Biochemist: The target is the small subunit of an archaeal phosphomevalonate dehydratase: MKHIQLKGRTISKGQVEGEAIVSHKPISFLGGVNDDGIIIDKENELYGKSIKDKIFVFPTGKGSTVGSYVIYALAKKGILKGIINSQCEVIVATGAILGKIPLVDNIDISKINNGDRVIINGDNGTIKLFKEE

The starting binder is an antibody Fv: VH: QVQLVESGGNVVQPGRSLRLSCTASGFTIKGYYMHWVRQAPDKGLEWVAIITKNEGYGFYADSVKGRFTISRDNSKDTLYLQMNSLRAEDTAVYYCAKHYVTSNGDNYLDVWGQGTTVTVSS VL: DIQMTQSPSTLSASVGDRVTITCRASQSVYSYLAWYQQKPGKAPKLLIYKASTLQSGVPSRFSGSGSGTEFTLTISGLQPDDFATYYCQQNYLFITFGQGTKVEIK

Folding the sequences together gives this model.
Amino acid sequence: MKHIQLKGRTISKGQVEGEAIVSHKPISFLGGVNDDGIIIDKENELYGKSIKDKIFVFPTGKGSTVGSYVIYALAKKGILKGIINSQCEVIVATGAILGKIPLVDNIDISKINNGDRVIINGDNGTIKLFKEE
Amino acid sequence: QVQLVESGGNVVQPGRSLRLSCTASGFTIKGYYMHWVRQAPDKGLEWVAIITKNEGYGFYADSVKGRFTISRDNSKDTLYLQMNSLRAEDTAVYYCAKHYVTSNGDNYLDVWGQGTTVTVSS
Amino acid sequence: DIQMTQSPSTLSASVGDRVTITCRASQSVYSYLAWYQQKPGKAPKLLIYKASTLQSGVPSRFSGSGSGTEFTLTISGLQPDDFATYYCQQNYLFITFGQGTKVEIK
């Protein structure tokens, strides 16, 4: 088992490990993710998929302040475990900080595939990404 | 008809407590974010608090944080605001409001109650 | 916090006039801007959301424009029913209201 370490920027501290679920499109938490962590945005390639128990990887958020509260609620219910972004915007950052969700951005998310095992280290801004060889 | 009706406003002395209620009719509050917004006499609107749809997590303006608690009882279609350690600057008409969500995830306050008046004076 | 500043504070106009109210944000709120109408003794009523989208049931004489930091509410052909105070509200980061613009009809 080979691993790759990616260095980014810490937005929200903490460490978490999980299986990656990757969207290549911006995510709106209000209207795009339901209370159970299912993607309900019909235009997203992950439509109908669950983020529960996964590390959610997406380029950036879209939407407004209520999206921060959606993230908070998903975090407190144990559905949302961690986030990796290309560029984190303030709504997602606020929600992750409030909900104590590890978040690292400034990551080339094209290196992360659905199903990859990843470790977020939000204390030093690094991602361990495990690939099979 | 979709309606929100606030109640529980009163005249109270500083330091006392008061609980406001907001009852919905014509819709159920389950599934909606709900807000309290206040308006001091001859002043503009000030956002006070929001509560999440089902989990009941509350978030507050700095001016009321630690003193006010928003809560909901979805089975009674009722929103509450518990106001402790009241101050003169809390004197206002208090509105409850329903959060509207578009398919694009935009949000704003589309249904408002008539308001209930809280006066804090000695 | 994002401050919302409206101008003018008070506006006098005649029936049939075109009136314009400006709202300025202290930092970009993109298009997350709503406009509300409030008549004396009544609750606010939503007019426009996402800067320019008319709420259902609102007369077409109301229109909104702008993005980023500067926004405009326009009433084309002012009617007696339009005597009210108007508030802008951003909901990009938390929620803040402008201080209001009172429209008086003469």

Where do they meet?

Structural biologist: Every structure and outcome here is computed, and none rests on a binding measurement. Numbering is sequential along each chain; binder residues carry VH or VL, and unprefixed residues are the target's. The site centers on helical T65, V66, Y69 and Y72, flanked by V90, I91 and loop residues L30, G31, D35, G63 and S64.

Biochemist: What happens with VH Y33L, I50W and Y57Q plus VL Y32L?

Structural biologist: Predicted binding is much weaker. The original side chains cover V66, Y69, the Y72 patch and the G63–S64 loop, respectively. The variant has no reliable pose, so no single replacement can be blamed.

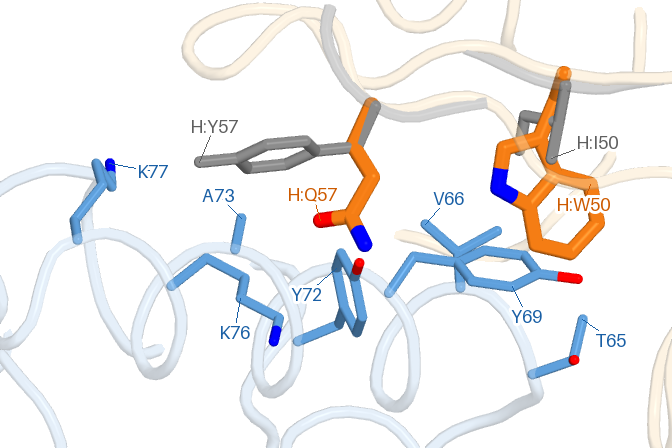
VH Y57Q and I50W overlaid on the earlier pose near target Y69 and Y72, with old side chains gray, new ones orange and target residues blue. Throughout, dashed lines are the polar contacts of just the one model drawn; the text follows the consensus of the predictions, so the two can differ.

Biochemist: And VH Y33V and I50F with VL Y32S and Y92W?

Structural biologist: A large predicted loss. Three of the same positions change, along with VL Y92, which lies against V90 and I91 and shares a backbone hydrogen bond with T65. The new contacts are too uncertain to read.

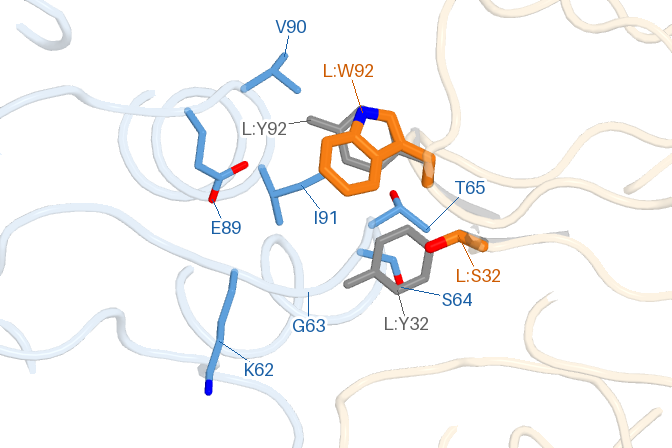
VL Y92W and Y32S overlaid on the earlier pose near target G63, S64, V90 and I91.

Biochemist: What about VL N91L and I95F?

Structural biologist: That is computed to be favorable and becomes the template, the design that further variants build on. VL I95 had no steady contact, whereas phenylalanine reaches T65 and Y69. This added packing may outweigh two lost hydrogen bonds, from the VL N91 backbone to S64 and from VL Y32 to G63, though neither replacement is isolated.

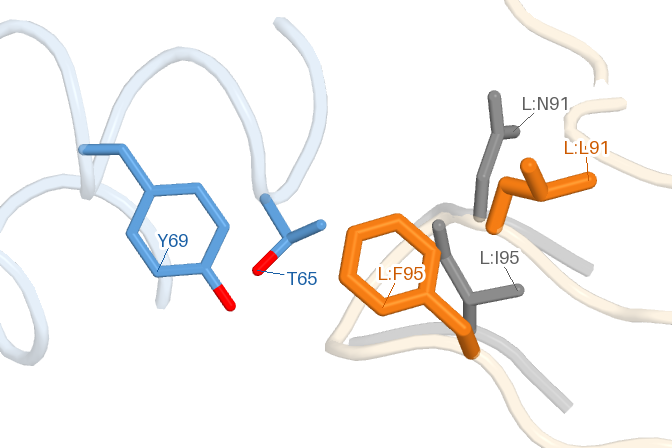
VL N91L and I95F beside target T65 and Y69.

Biochemist: How do VH Y57L and F59L fare?

Structural biologist: The variant is expected to be a much weaker binder. In CDR-H2, VH Y57 covers Y72, A73 and K76, and VH F59 covers Y69, Y72 and L98. Between them, the leucines reach only Y69 and Y72, suggesting that this surface needs the span of aromatic rings.

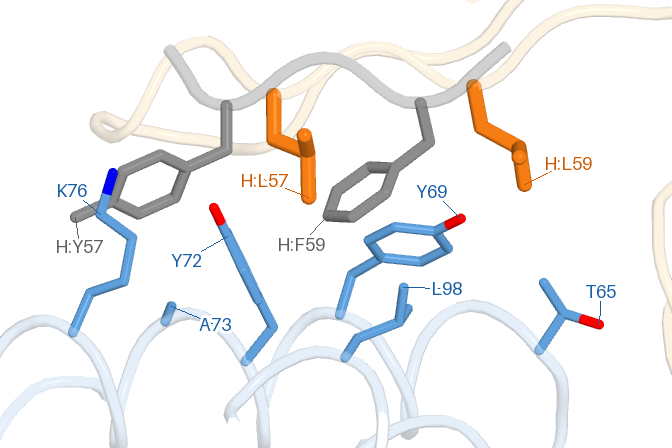
VH Y57L and F59L with target Y69, Y72, A73, K76 and L98.

Biochemist: VH N107F together with VL Y32L?

Structural biologist: Predicted binding is weaker. The phenylalanine trades a hydrogen bond to S64 for packing against L30, S64 and V66, while the leucine keeps S64 but loses G63. The extra nonpolar contact apparently fails to repay those losses.

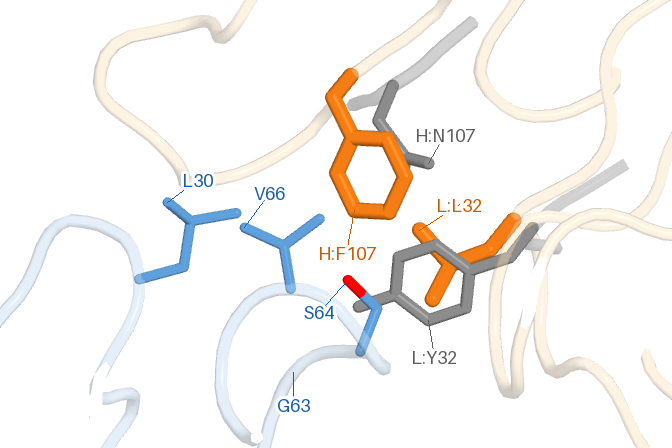
VH N107F and VL Y32L near target L30, G63, S64 and V66.

Biochemist: Suppose the replacements are VH Y57I and VL Y32I?

Structural biologist: They are computed to be strongly unfavorable. VH I57 meets Y69 instead of Y72, A73 and K76, and VL I32 loses S64. VH F59 also leaves Y72, and VL Y92 leaves S64 and V90, so the shorter, branched side chains may shift the fit more widely.

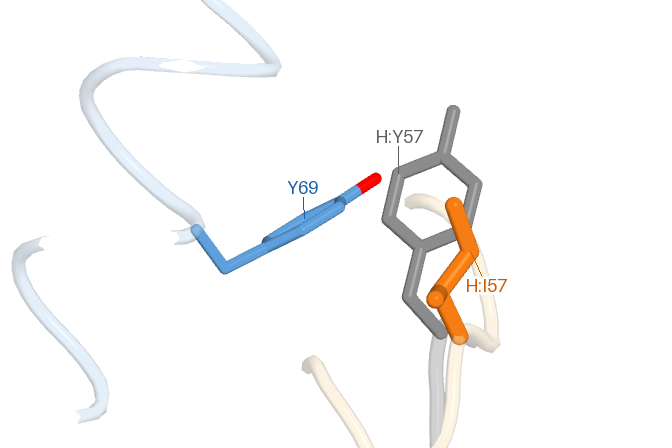
VH Y57I near target Y69, with the old binder overlaid on the new pose.

Biochemist: What do VH Y33K and S103T do?

Structural biologist: They bring a large predicted loss, with no dependable pose. VH S103 only grazed L30 and G31, while VH Y33 rested on V66. Putting a charge against that valine is a plausible cost.

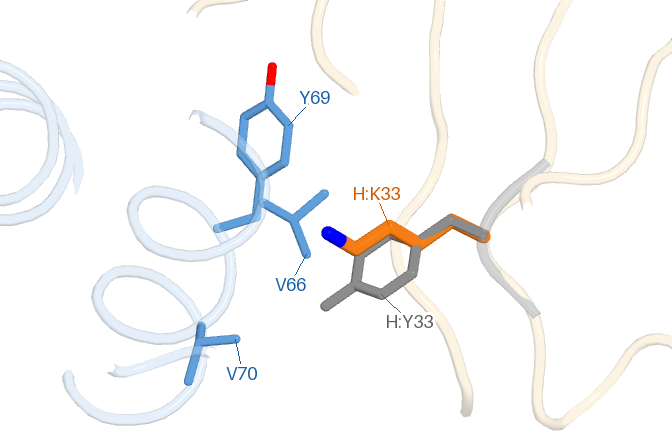
VH Y33K overlaid on the earlier pose near target V66, Y69 and V70.

Biochemist: And VH V101I with G105L, in CDR-H3?

Structural biologist: Predicted binding is stronger, and both join the template. The isoleucine keeps the valine's contact with L30, and the leucine settles against L30 and G31, where glycine offered little. Better coverage of this nonpolar loop patch may explain it, even though VH N107 loses its hydrogen bond to S64.

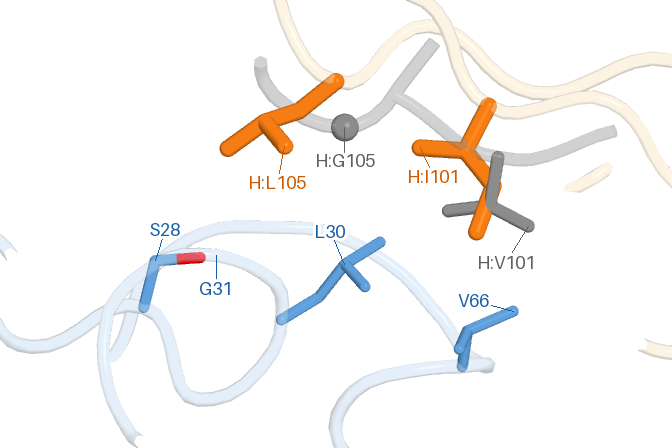
VH G105L and V101I beside target L30 and G31.

Biochemist: What follows from VL L91I and F95Y?

Structural biologist: Much weaker predicted binding, and the variant cannot be placed reliably. VL L91 hardly met the target, while VL F95 lay against T65 and Y69. There may be no room for a hydroxyl, or the isoleucine's branching may disturb CDR-L3.

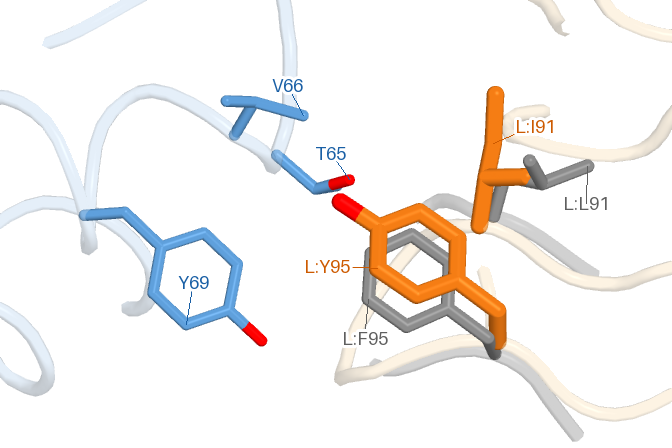
VL F95Y and L91I with target T65, V66 and Y69.

Biochemist: How about VH N107P and VL Y32F?

Structural biologist: This pair is computed to be highly unfavorable. The phenylalanine keeps the tyrosine's packing on G63 and S64, and the proline, like the asparagine, makes little contact. VH L105 loses G31, but the contacts explain little; proline might distort CDR-H3.

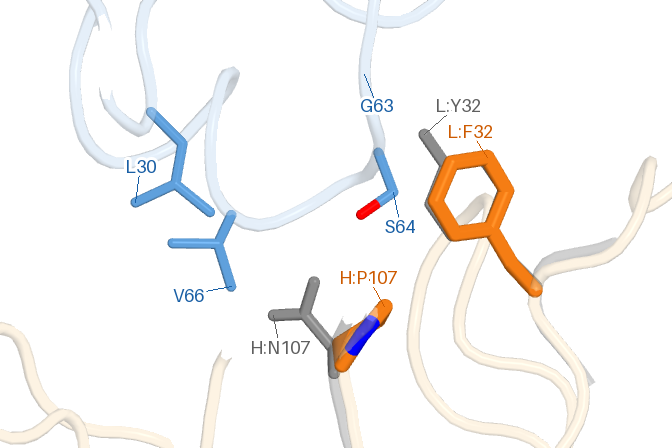
VL Y32F and VH N107P near target L30, G63, S64 and V66.

Biochemist: VH L105G with VL F94G?

Structural biologist: Predicted binding is essentially unchanged, so the template stays. VH G105 gives up the packing on L30 and G31, but VH N107 and the VL L91 backbone gain hydrogen bonds to S64, perhaps compensating. VL G94 keeps the backbone hydrogen bond to T65, which needs no ring.

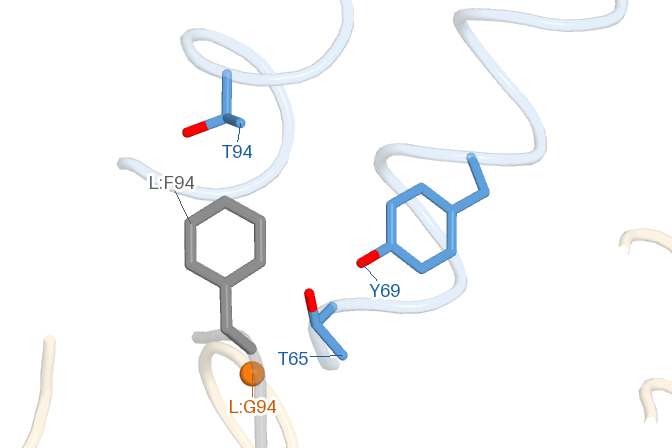
VL F94G beside target T65, Y69 and T94.

Biochemist: What of VH I50Y and N54S?

Structural biologist: A far weaker binder is expected, with no trustworthy pose. VH I50 sat against Y69, and VH N54 hydrogen-bonded to D35. Tyrosine may crowd the first contact, and serine may fall short of the second.

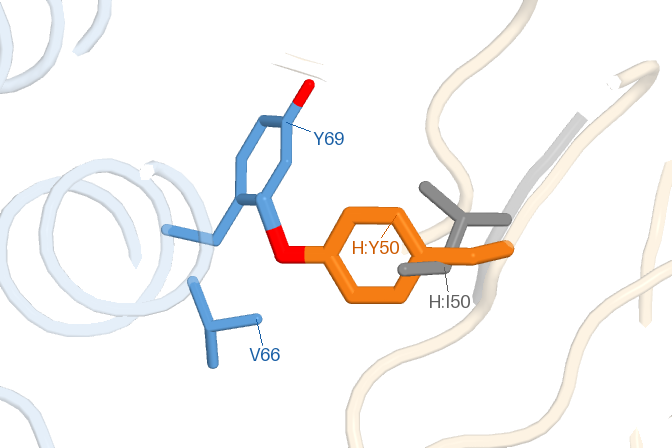
VH I50Y near target V66 and Y69.

Biochemist: And VH E55L with VL L91A?

Structural biologist: The predicted loss is large, and the pose is unresolved. Removing VH E55 relieves a like-charge approach to D35 but sacrifices a salt bridge to K77. VL L91 scarcely touched the target, though shrinking it could leave its loop poorly supported.

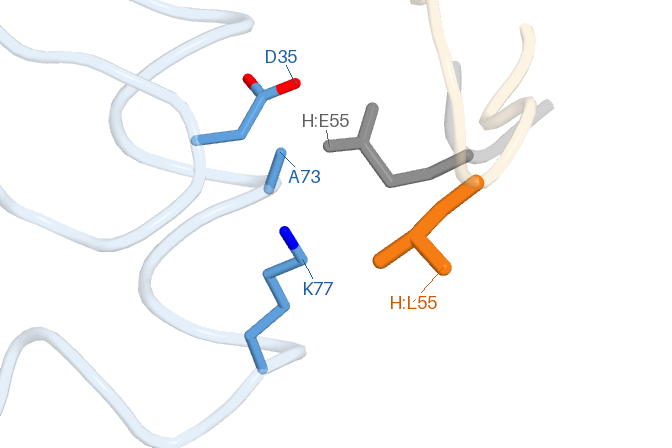
VH E55L with target D35, A73 and K77.

Biochemist: What happens with VH I29V, N107E and Y108K plus VL Q55H?

Structural biologist: A predicted gain, and all four enter the template. Only VH E107 makes steady target contact, hydrogen-bonding to S64, which the asparagine by now merely brushed. Its longer reach may help, but VH Y33 and T52 also gain packing on Y69, and the other replacements could act indirectly.

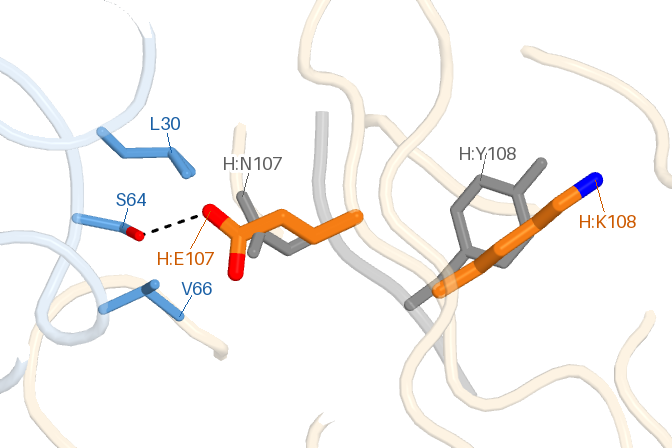
VH N107E and Y108K with target L30, S64 and V66.

Biochemist: How do VH T52L and L105M compare?

Structural biologist: They are computed to be about neutral, and neither is kept. The leucine meets Y69 as the threonine did, and the methionine holds G31 while adding L30. Both positions seem to tolerate some variation.

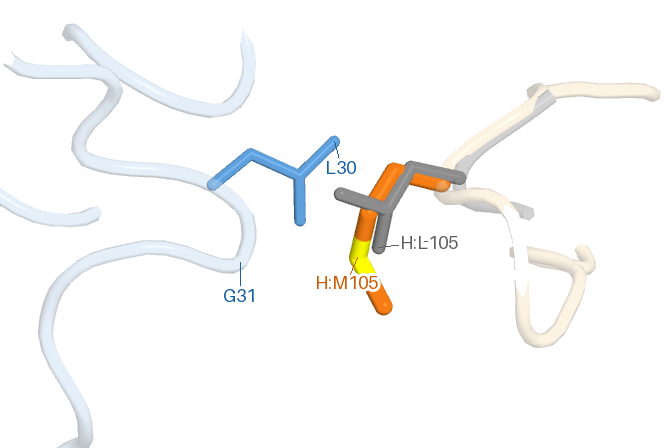
VH L105M beside target L30 and G31.

Biochemist: And VH Y33R with VL F94S?

Structural biologist: Predicted binding is far weaker, without a credible pose. VL F94 only skimmed the target in this template, whereas VH Y33 lay against V66 and Y69. As with lysine, a charge probably suits that patch poorly, although the serine may contribute.

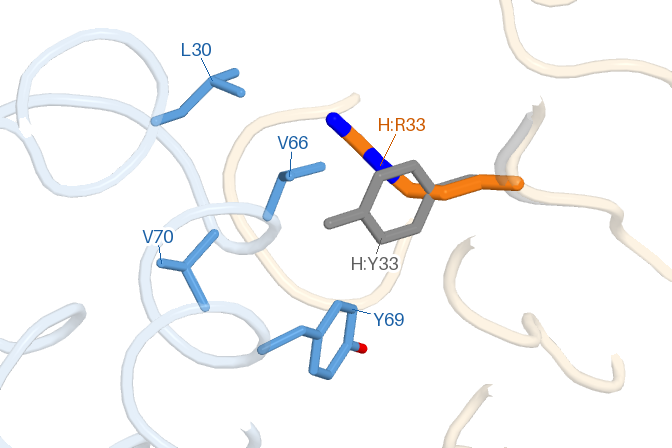
VH Y33R overlaid on the earlier pose near target V66 and Y69.

Biochemist: Which design comes out best overall?

Structural biologist: The one with VH I29V, V101I, G105L, N107E and Y108K and VL Q55H, N91L and I95F. Its interface is modelled with confidence, and it is expected to be a much stronger binder than the start: VH: QVQLVESGGNVVQPGRSLRLSCTASGFTVKGYYMHWVRQAPDKGLEWVAIITKNEGYGFYADSVKGRFTISRDNSKDTLYLQMNSLRAEDTAVYYCAKHYITSNLDEKLDVWGQGTTVTVSS VL: DIQMTQSPSTLSASVGDRVTITCRASQSVYSYLAWYQQKPGKAPKLLIYKASTLHSGVPSRFSGSGSGTEFTLTISGLQPDDFATYYCQQLYLFFTFGQGTKVEIK

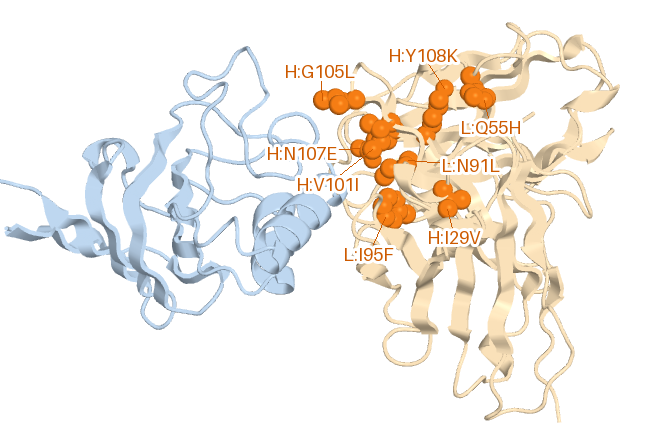
The final complex, with the target pale blue, the binder pale orange and side chains that differ from the start as orange spheres.

Biochemist: So what does this target want from a binder?

Structural biologist: The predictions favor aromatic cover of its helices: VH Y33 on V66 and Y69, VH Y57 and F59 around Y72, VL F95 on T65 and Y69, and VL Y92 on V90 and I91, with compact VH I50 beside Y69. At the loops they favor aliphatic side chains at VH 101 and, less strictly, VH 105 for L30 and G31, tyrosine at VL 32, and a hydrogen-bonding partner for S64 at VH 107. VH N54 and E55 supply polar links to D35 and K77.

They disfavor variants that replace the rings at VH 33, 57 or 59 or VL 32 with smaller side chains, put positive charge at VH 33, an aromatic at VH 50 or proline at VH 107, or remove those polar links. Even small changes to the VL L91 and F95 pair can be costly. Since the replacements always come in groups, each single-position preference remains an inference.